Scientist: The target is a peptidyl-prolyl cis-trans isomerase from a Chloroflexota bacterium: MDQDKAATVELDNGGSFTFTLHADKAPRTVDNFIAKATSGFYDGLSFHRVVPGFVAQGGDPKGTGTGGGSQPTELNDLPFDKGAVGVARGGDISVSNDAQWFVCTGDAPHLDGKYTNFGTITAGQDVVDRITVGTRIKSIGVA

The starting nanobody is: QVQLQESGGGLVQPGGSLRLSCAASGTGFRLIEHGWYRQAPGKERELVASISVFDLTDYAESVEGRFTISRDNVKNTLYLQMNSLKPEDTAMYYCRDEDSGSWGQGTQVTVSS

The predicted pose of the binder on its target:
Amino acid sequence: MDQDKAATVELDNGGSFTFTLHADKAPRTVDNFIAKATSGFYDGLSFHRVVPGFVAQGGDPKGTGTGGGSQPTELNDLPFDKGAVGVARGGDISVSNDAQWFVCTGDAPHLDGKYTNFGTITAGQDVVDRITVGTRIKSIGVA
Amino acid sequence: QVQLQESGGGLVQPGGSLRLSCAASGTGFRLIEHGWYRQAPGKERELVASISVFDLTDYAESVEGRFTISRDNVKNTLYLQMNSLKPEDTAMYYCRDEDSGSWGQGTQVTVSS
Repeated sequence: MDQDKAATVELDNGGSFTFTLHADKAPRTVDNFIAKATSGFYDGLSFHRVVPGFVAQGGDPKGTGTGGGSQPTELNDLPFDKGAVGVARGGDISVSNDAQWFVCTGDAPHLDGKYTNFGTITAGQDVVDRITVGTRIKSIGVA
Repeated sequence: QVQLQESGGGLVQPGGSLRLSCAASGTGFRLIEHGWYRQAPGKERELVASISVFDLTDYAESVEGRFTISRDNVKNTLYLQMNSLKPEDTAMYYCRDEDSGSWGQGTQVTVSS
């Protein structure tokens, strides 16, 4: 690919944020995210878990943290600095959730090399930093 | 460095319940991946349950449906709710910080037969 696509997330609170999708670093994860975003899978889903100074986590179709399926973890050398976008997982490093994702609201170097990093915020970090539990995704556009 | 202190073990009859706690302290503001392990006399230490920094959980097959791992991120405390206890659950139970590899001292759980 000659240029990475970007995702723009519109929130139900009137805010929006945009992040680059790192298809060269996490190609299967990015393909899955685009497919879900463009089909409306995330529309109306919430950020069910927000930890100040760490992450805003969402994308669970159940809204509880227990939902989503599995996809392979795609480890890479991208750091989890503030604004990094990653995929949640359990204890098995080789298996990641296929629906739940997070945006870093602070630096999280303890995640480096252990989680799929598939995006970086390019606009709207201030919107992400103000996300609260229960904030819903209105839509996600990919261009 | 992370410091871990387990509590809540004891003697219980088969079918009973116990709730183990693991108080975590140390430097930094990041959330820590944790696991509960157990070691019976003459056996190797085995993973019982784990919880990731994103609150996704995994369980050993032998305890699934009976044990529940949870965490209070404000208190930095890890829990293991143990229901329907069996004599084979008798062991020393340890919590572990999976990032640093640090272990607690352990708390004994004894299920009378």

Colleague: All structures and binding changes here come from computational prediction, not measurement.

Scientist: The first round is Ser52→Asp in the binder's CDR2, numbering sequentially along the chain. What does the serine do?

Colleague: It hydrogen-bonds to the backbone of target Arg89 and lies against Gly90. With aspartate, predicted affinity falls sharply, and no reliable pose emerges. A charge probably fits poorly so close to that loop's backbone.

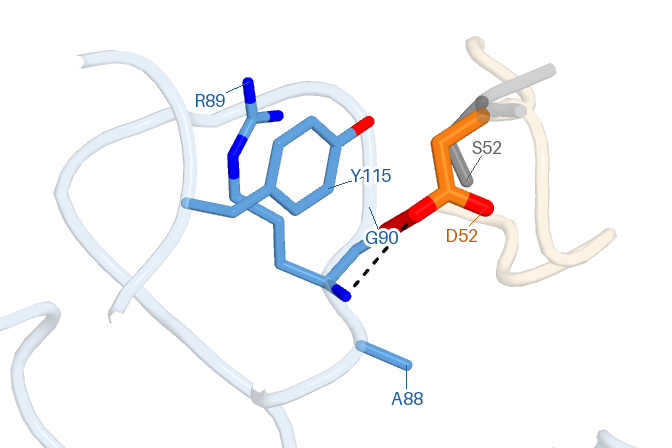
Ser52→Asp near target Arg89 and Gly90, with the old side chain gray, the new one orange and target residues blue. Each close-up shows one of several predicted models, with close polar atoms joined by dashes; the text follows the consensus of the predictions, so the two can differ.

Scientist: What about Phe54→Ile, also in CDR2?

Colleague: The binder's phenylalanine sits in a pocket formed by the target's own Phe54, Val55, Gln57, Ala88, Phe102, Leu111 and Tyr115, and makes a backbone hydrogen bond with Gln57. Isoleucine is expected to give a much weaker binder, with no dependable placement. Branching next to the backbone may suit the pocket badly.

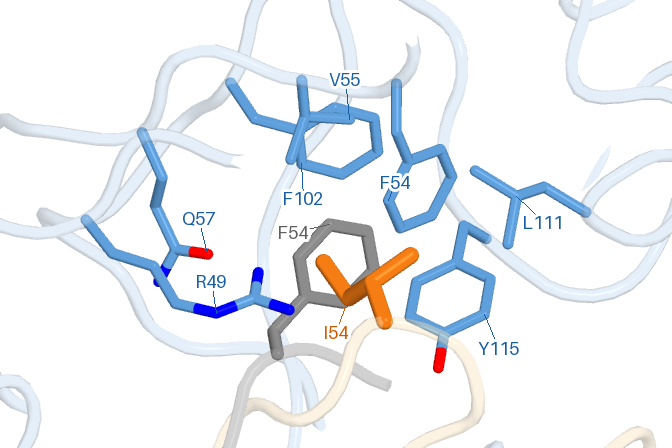
Binder Phe54→Ile among target Phe54, Gln57, Phe102 and Tyr115.

Scientist: And Phe54→Leu, in the same pocket?

Colleague: Predicted affinity is about unchanged, so the starting design remains the template. Leucine keeps the Gln57 bond and touches Ala88, Phe102 and Tyr115, but loses target Phe54, Val55 and Leu111. Binder Leu56 and Asp58 gain contacts with Asn97 and Gly90, respectively, which may compensate. An aromatic ring seems dispensable.

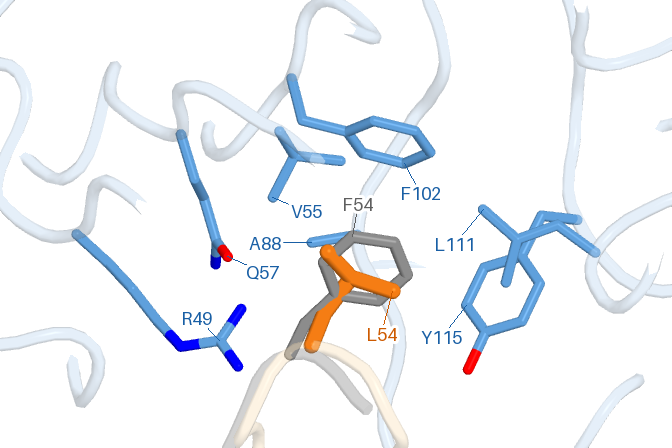
Phe54→Leu beside target Gln57, Ala88, Phe102 and Tyr115.

Scientist: Next is Asp55→Gly + Leu56→Ala, further along CDR2.

Colleague: Asp55 forms a salt bridge with target Arg49, while Leu56 rests on Ala88 and Arg89. The pair is predicted to weaken binding greatly, leaving no trustworthy pose. Losing the charge, trimming the leucine or loosening the loop could each contribute, and the round cannot separate them.

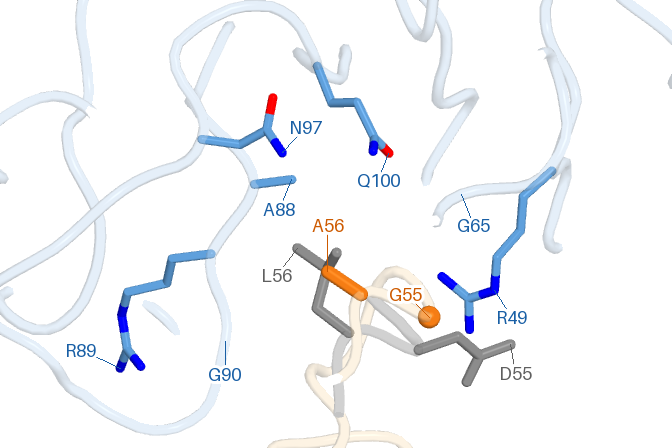
Asp55→Gly + Leu56→Ala near target Arg49, Ala88 and Arg89.

Scientist: How does Phe54→Tyr fare?

Colleague: It adds a hydroxyl to the ring that touches target Phe102 and Leu111. The variant underperforms badly in silico and has no convincing pose. The mostly nonpolar pocket may lack room or a partner for that hydroxyl.

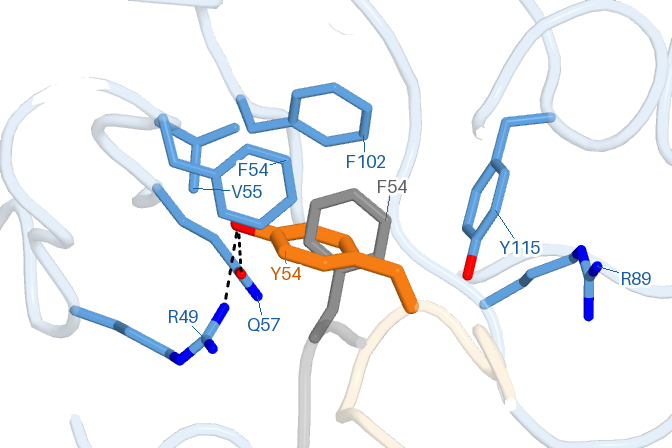
Phe54→Tyr among target Val55, Gln57, Phe102 and Tyr115.

Scientist: And Phe54→Tyr + Asp99→Glu?

Colleague: Besides the pocket ring, this changes a CDR3 aspartate that forms a salt bridge with target Lys114. The design is predicted to bind far worse, again without a settled pose. Tyrosine alone does similar damage, so we learn little about glutamate.

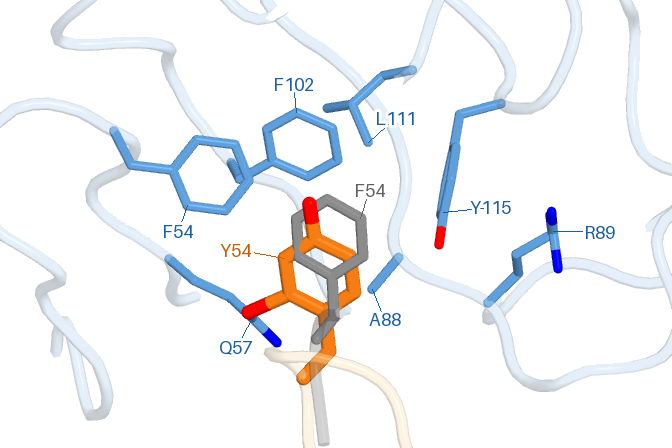
The Phe54→Tyr mutation of the pair, near target Gln57, Phe102 and Leu111.

Scientist: What happens with Phe54→Ser?

Colleague: A small polar group replaces the ring that fills the pocket. Predicted affinity falls, though less steeply than with isoleucine or tyrosine, and the pose is uncertain. Serine probably leaves the nonpolar walls uncovered.

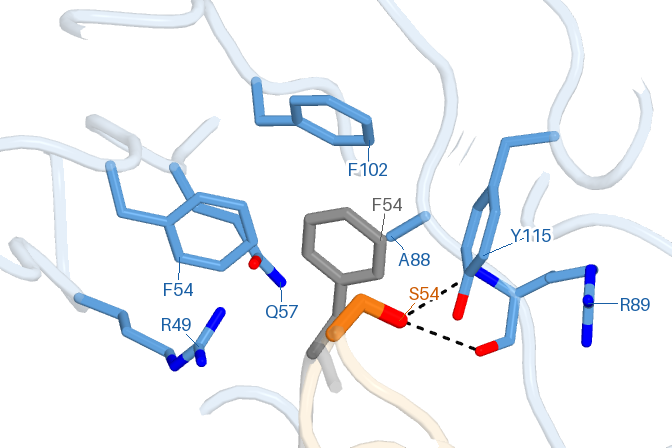
Phe54→Ser with target Gln57, Ala88, Phe102 and Tyr115.

Scientist: Then Asp58→Asn, in CDR2?

Colleague: The aspartate hydrogen-bonds to the backbone of target Gly91. Predicted binding holds roughly level, and the template stays. Asparagine only grazes Gly90, Gly91 and Asp92. Binder Glu33 also loses its hydrogen bond to Tyr115, while Leu31 gains contact with His110. The Gly91 bond appears nonessential.

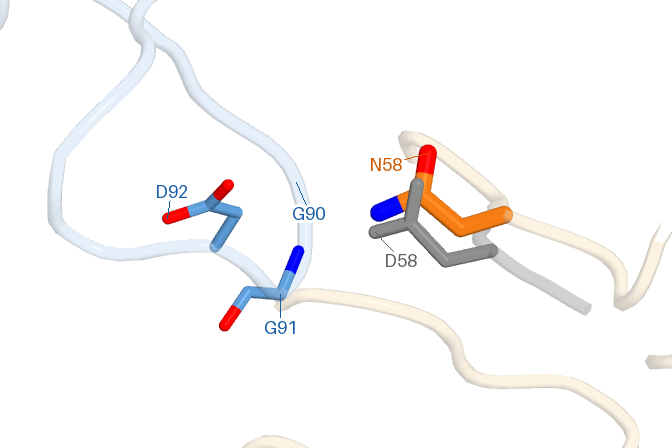
Asp58→Asn beside target Gly90, Gly91 and Asp92.

Scientist: How about Phe54→Met?

Colleague: The ring spanning the pocket from target Val55 to Tyr115 becomes a flexible chain. This is predicted to strengthen binding, and it becomes the template. Methionine keeps all the ring's partners and the Gln57 bond, while binder Leu31 gains His110 and Leu56 gains Asn97. An unbranched, nonpolar chain may adapt to the pocket and let its neighbors settle.

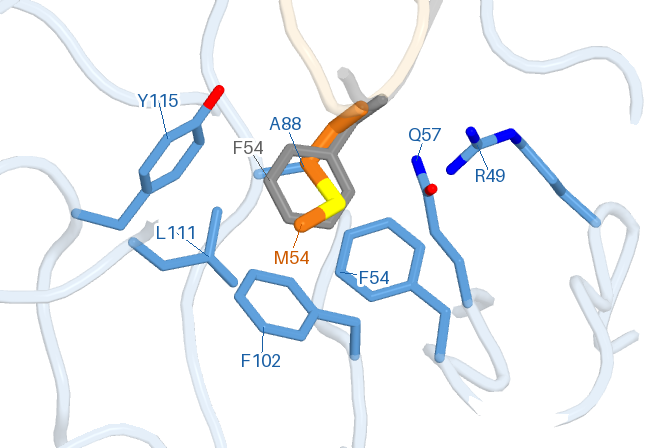
Phe54→Met among target Gln57, Phe102, Leu111 and Tyr115.

Scientist: On that template, what does Leu56→Trp do?

Colleague: Leu56 now lies against target Ala88, Arg89 and Asn97. With tryptophan, predicted affinity drops steeply and no credible pose appears. The indole is probably too bulky for that space.

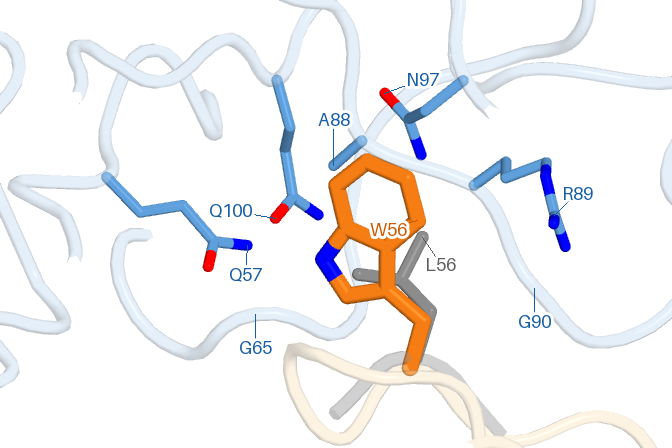
Leu56→Trp overlaid on the template's pose, near target Ala88, Arg89 and Asn97.

Scientist: And Met54→Asp?

Colleague: Methionine occupies the pocket lined by target Phe102 and Leu111. The aspartate variant is expected to be a far weaker binder and cannot be placed reliably. Burying a charge among nonpolar side chains is likely costly.

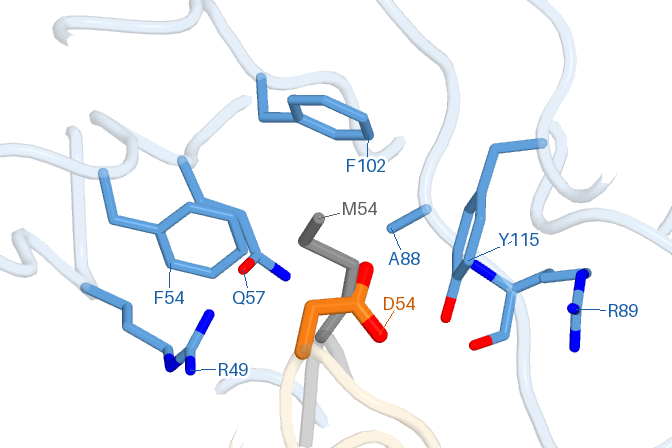
Met54→Asp overlaid on the template's pose, among target Phe54, Phe102 and Tyr115.

Scientist: Next comes Val53→Met + Leu56→Ile, on either side of the pocket residue.

Colleague: Val53 touches target Phe54 and hydrogen-bonds through its backbone to Arg49, while Leu56 contacts Ala88, Arg89 and Asn97. The pair performs about like the template in silico and is not kept. Met53 trades target Phe54 for His110 and Leu111 and adds a backbone bond to Tyr115. Ile56 trades Asn97 for Gly90, and binder Leu31 loses His110. Gains and losses may cancel.

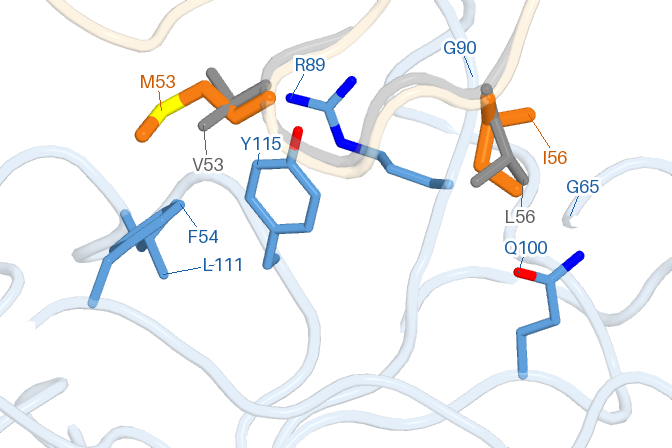
Val53→Met + Leu56→Ile near target Arg89, Gly90, Leu111 and Tyr115.

Scientist: What about Val53→Ala alone?

Colleague: That shortens the side chain resting on target Phe54. Predicted affinity rises, and alanine joins the template. It keeps the backbone bond to Arg49, adds one to Tyr115 and sits against that tyrosine. Binder Ile32 takes over from Leu31 at His110. A small side chain may let the backbone approach Tyr115 without crowding.

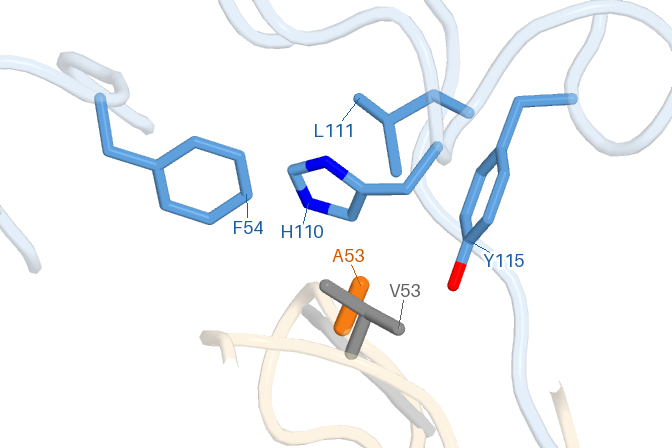
Val53→Ala near target Phe54, His110, Leu111 and Tyr115.

Scientist: And Glu33→Asp, in CDR1?

Colleague: The glutamate forms a salt bridge with target Arg89 and a hydrogen bond with Tyr115. The variant is predicted to bind better and is carried forward. Aspartate makes the same interactions, so the contacts don't explain the gain. Perhaps the shorter chain gives up less freedom on binding.

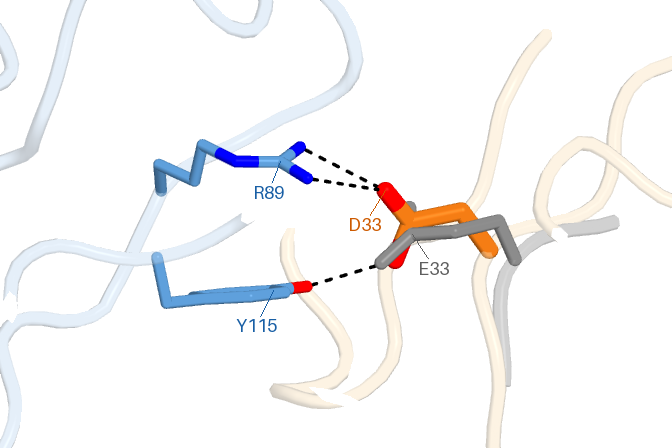
Glu33→Asp with target Arg89 and Tyr115.

Scientist: What does Ala53→Leu do?

Colleague: Alanine nestles against target Tyr115, with backbone bonds to it and Arg49. Leucine is predicted to weaken binding markedly. It keeps those bonds and reaches Leu111, and binder Leu56 shifts from Gly90 to Asn97. In CDR1, however, Leu31 loses target Val51 and Ile32 loses His110. Leucine's forked end may displace that loop, whereas flexible methionine was tolerated alongside Ile56.

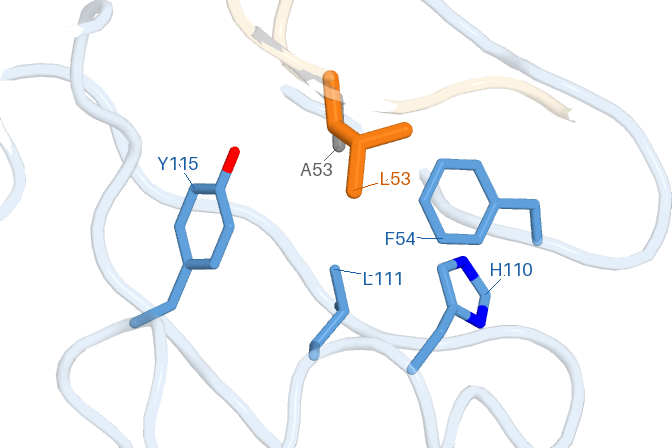
Ala53→Leu near target His110, Leu111 and Tyr115.

Scientist: And Ile32→Ala + Glu98→Asp?

Colleague: Ile32 in CDR1 leans on target His110, while Glu98 in CDR3 only brushes Lys114. The pair outperforms the template in silico and is kept. Ala32 just skims His110, binder Arg30 now lies against it, and Asp98 remains marginal at Lys114. The smaller residue may make room for Arg30, but neither mutation can be credited alone.

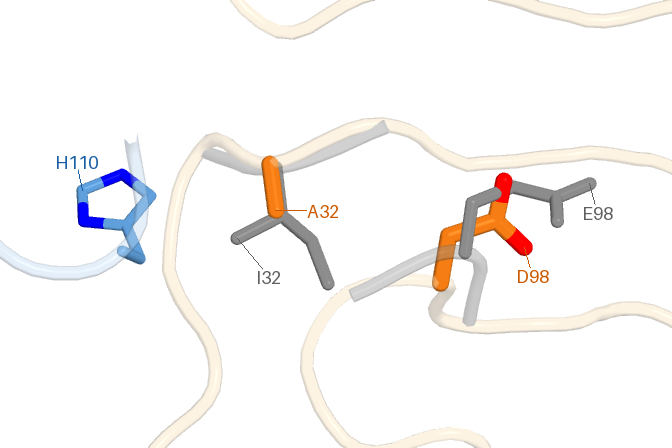
The Ile32→Ala + Glu98→Asp variant, shown near target His110.

Scientist: Which design is best overall?

Colleague: The one carrying Ile32→Ala + Glu33→Asp + Val53→Ala + Phe54→Met + Glu98→Asp. It is predicted to bind far better than the start, with a confidently modelled interface: QVQLQESGGGLVQPGGSLRLSCAASGTGFRLADHGWYRQAPGKERELVASISAMDLTDYAESVEGRFTISRDNVKNTLYLQMNSLKPEDTAMYYCRDDDSGSWGQGTQVTVSS

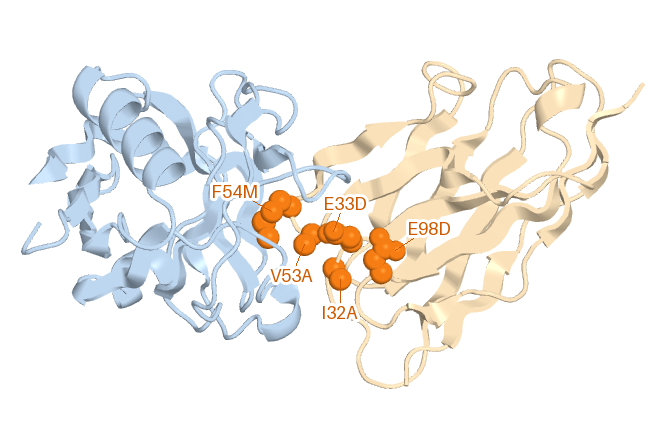
The final complex, with the target pale blue, the binder pale orange and side chains that differ from the start as orange spheres.

Scientist: So what does this target want from a binder?

Colleague: The predictions favor an interface centered on CDR2, with a nonpolar side chain at binder position 54 filling the pocket around target Phe102, Leu111 and Tyr115. Methionine does best, and phenylalanine or leucine will serve. Beside it, they favor a small alanine at 53, with backbone bonds to Arg49 and Tyr115, serine at 52 against the Arg89 loop, and a medium-sized aliphatic residue at 56.

Acidic binder residues meet the target's arginines: Asp33 pairs with Arg89, and Asp55 with Arg49, though Asp55 is never changed alone. In CDR1, Arg30 and Leu31 cover target His110, Val51 and Phe54, with alanine at 32 favored as part of a pair with Asp98. Position 58 seems more forgiving.

The predictions argue against isoleucine, tyrosine, serine or aspartate at 54, aspartate at 52, leucine at 53, tryptophan at 56, and stripping back 55 and 56 together.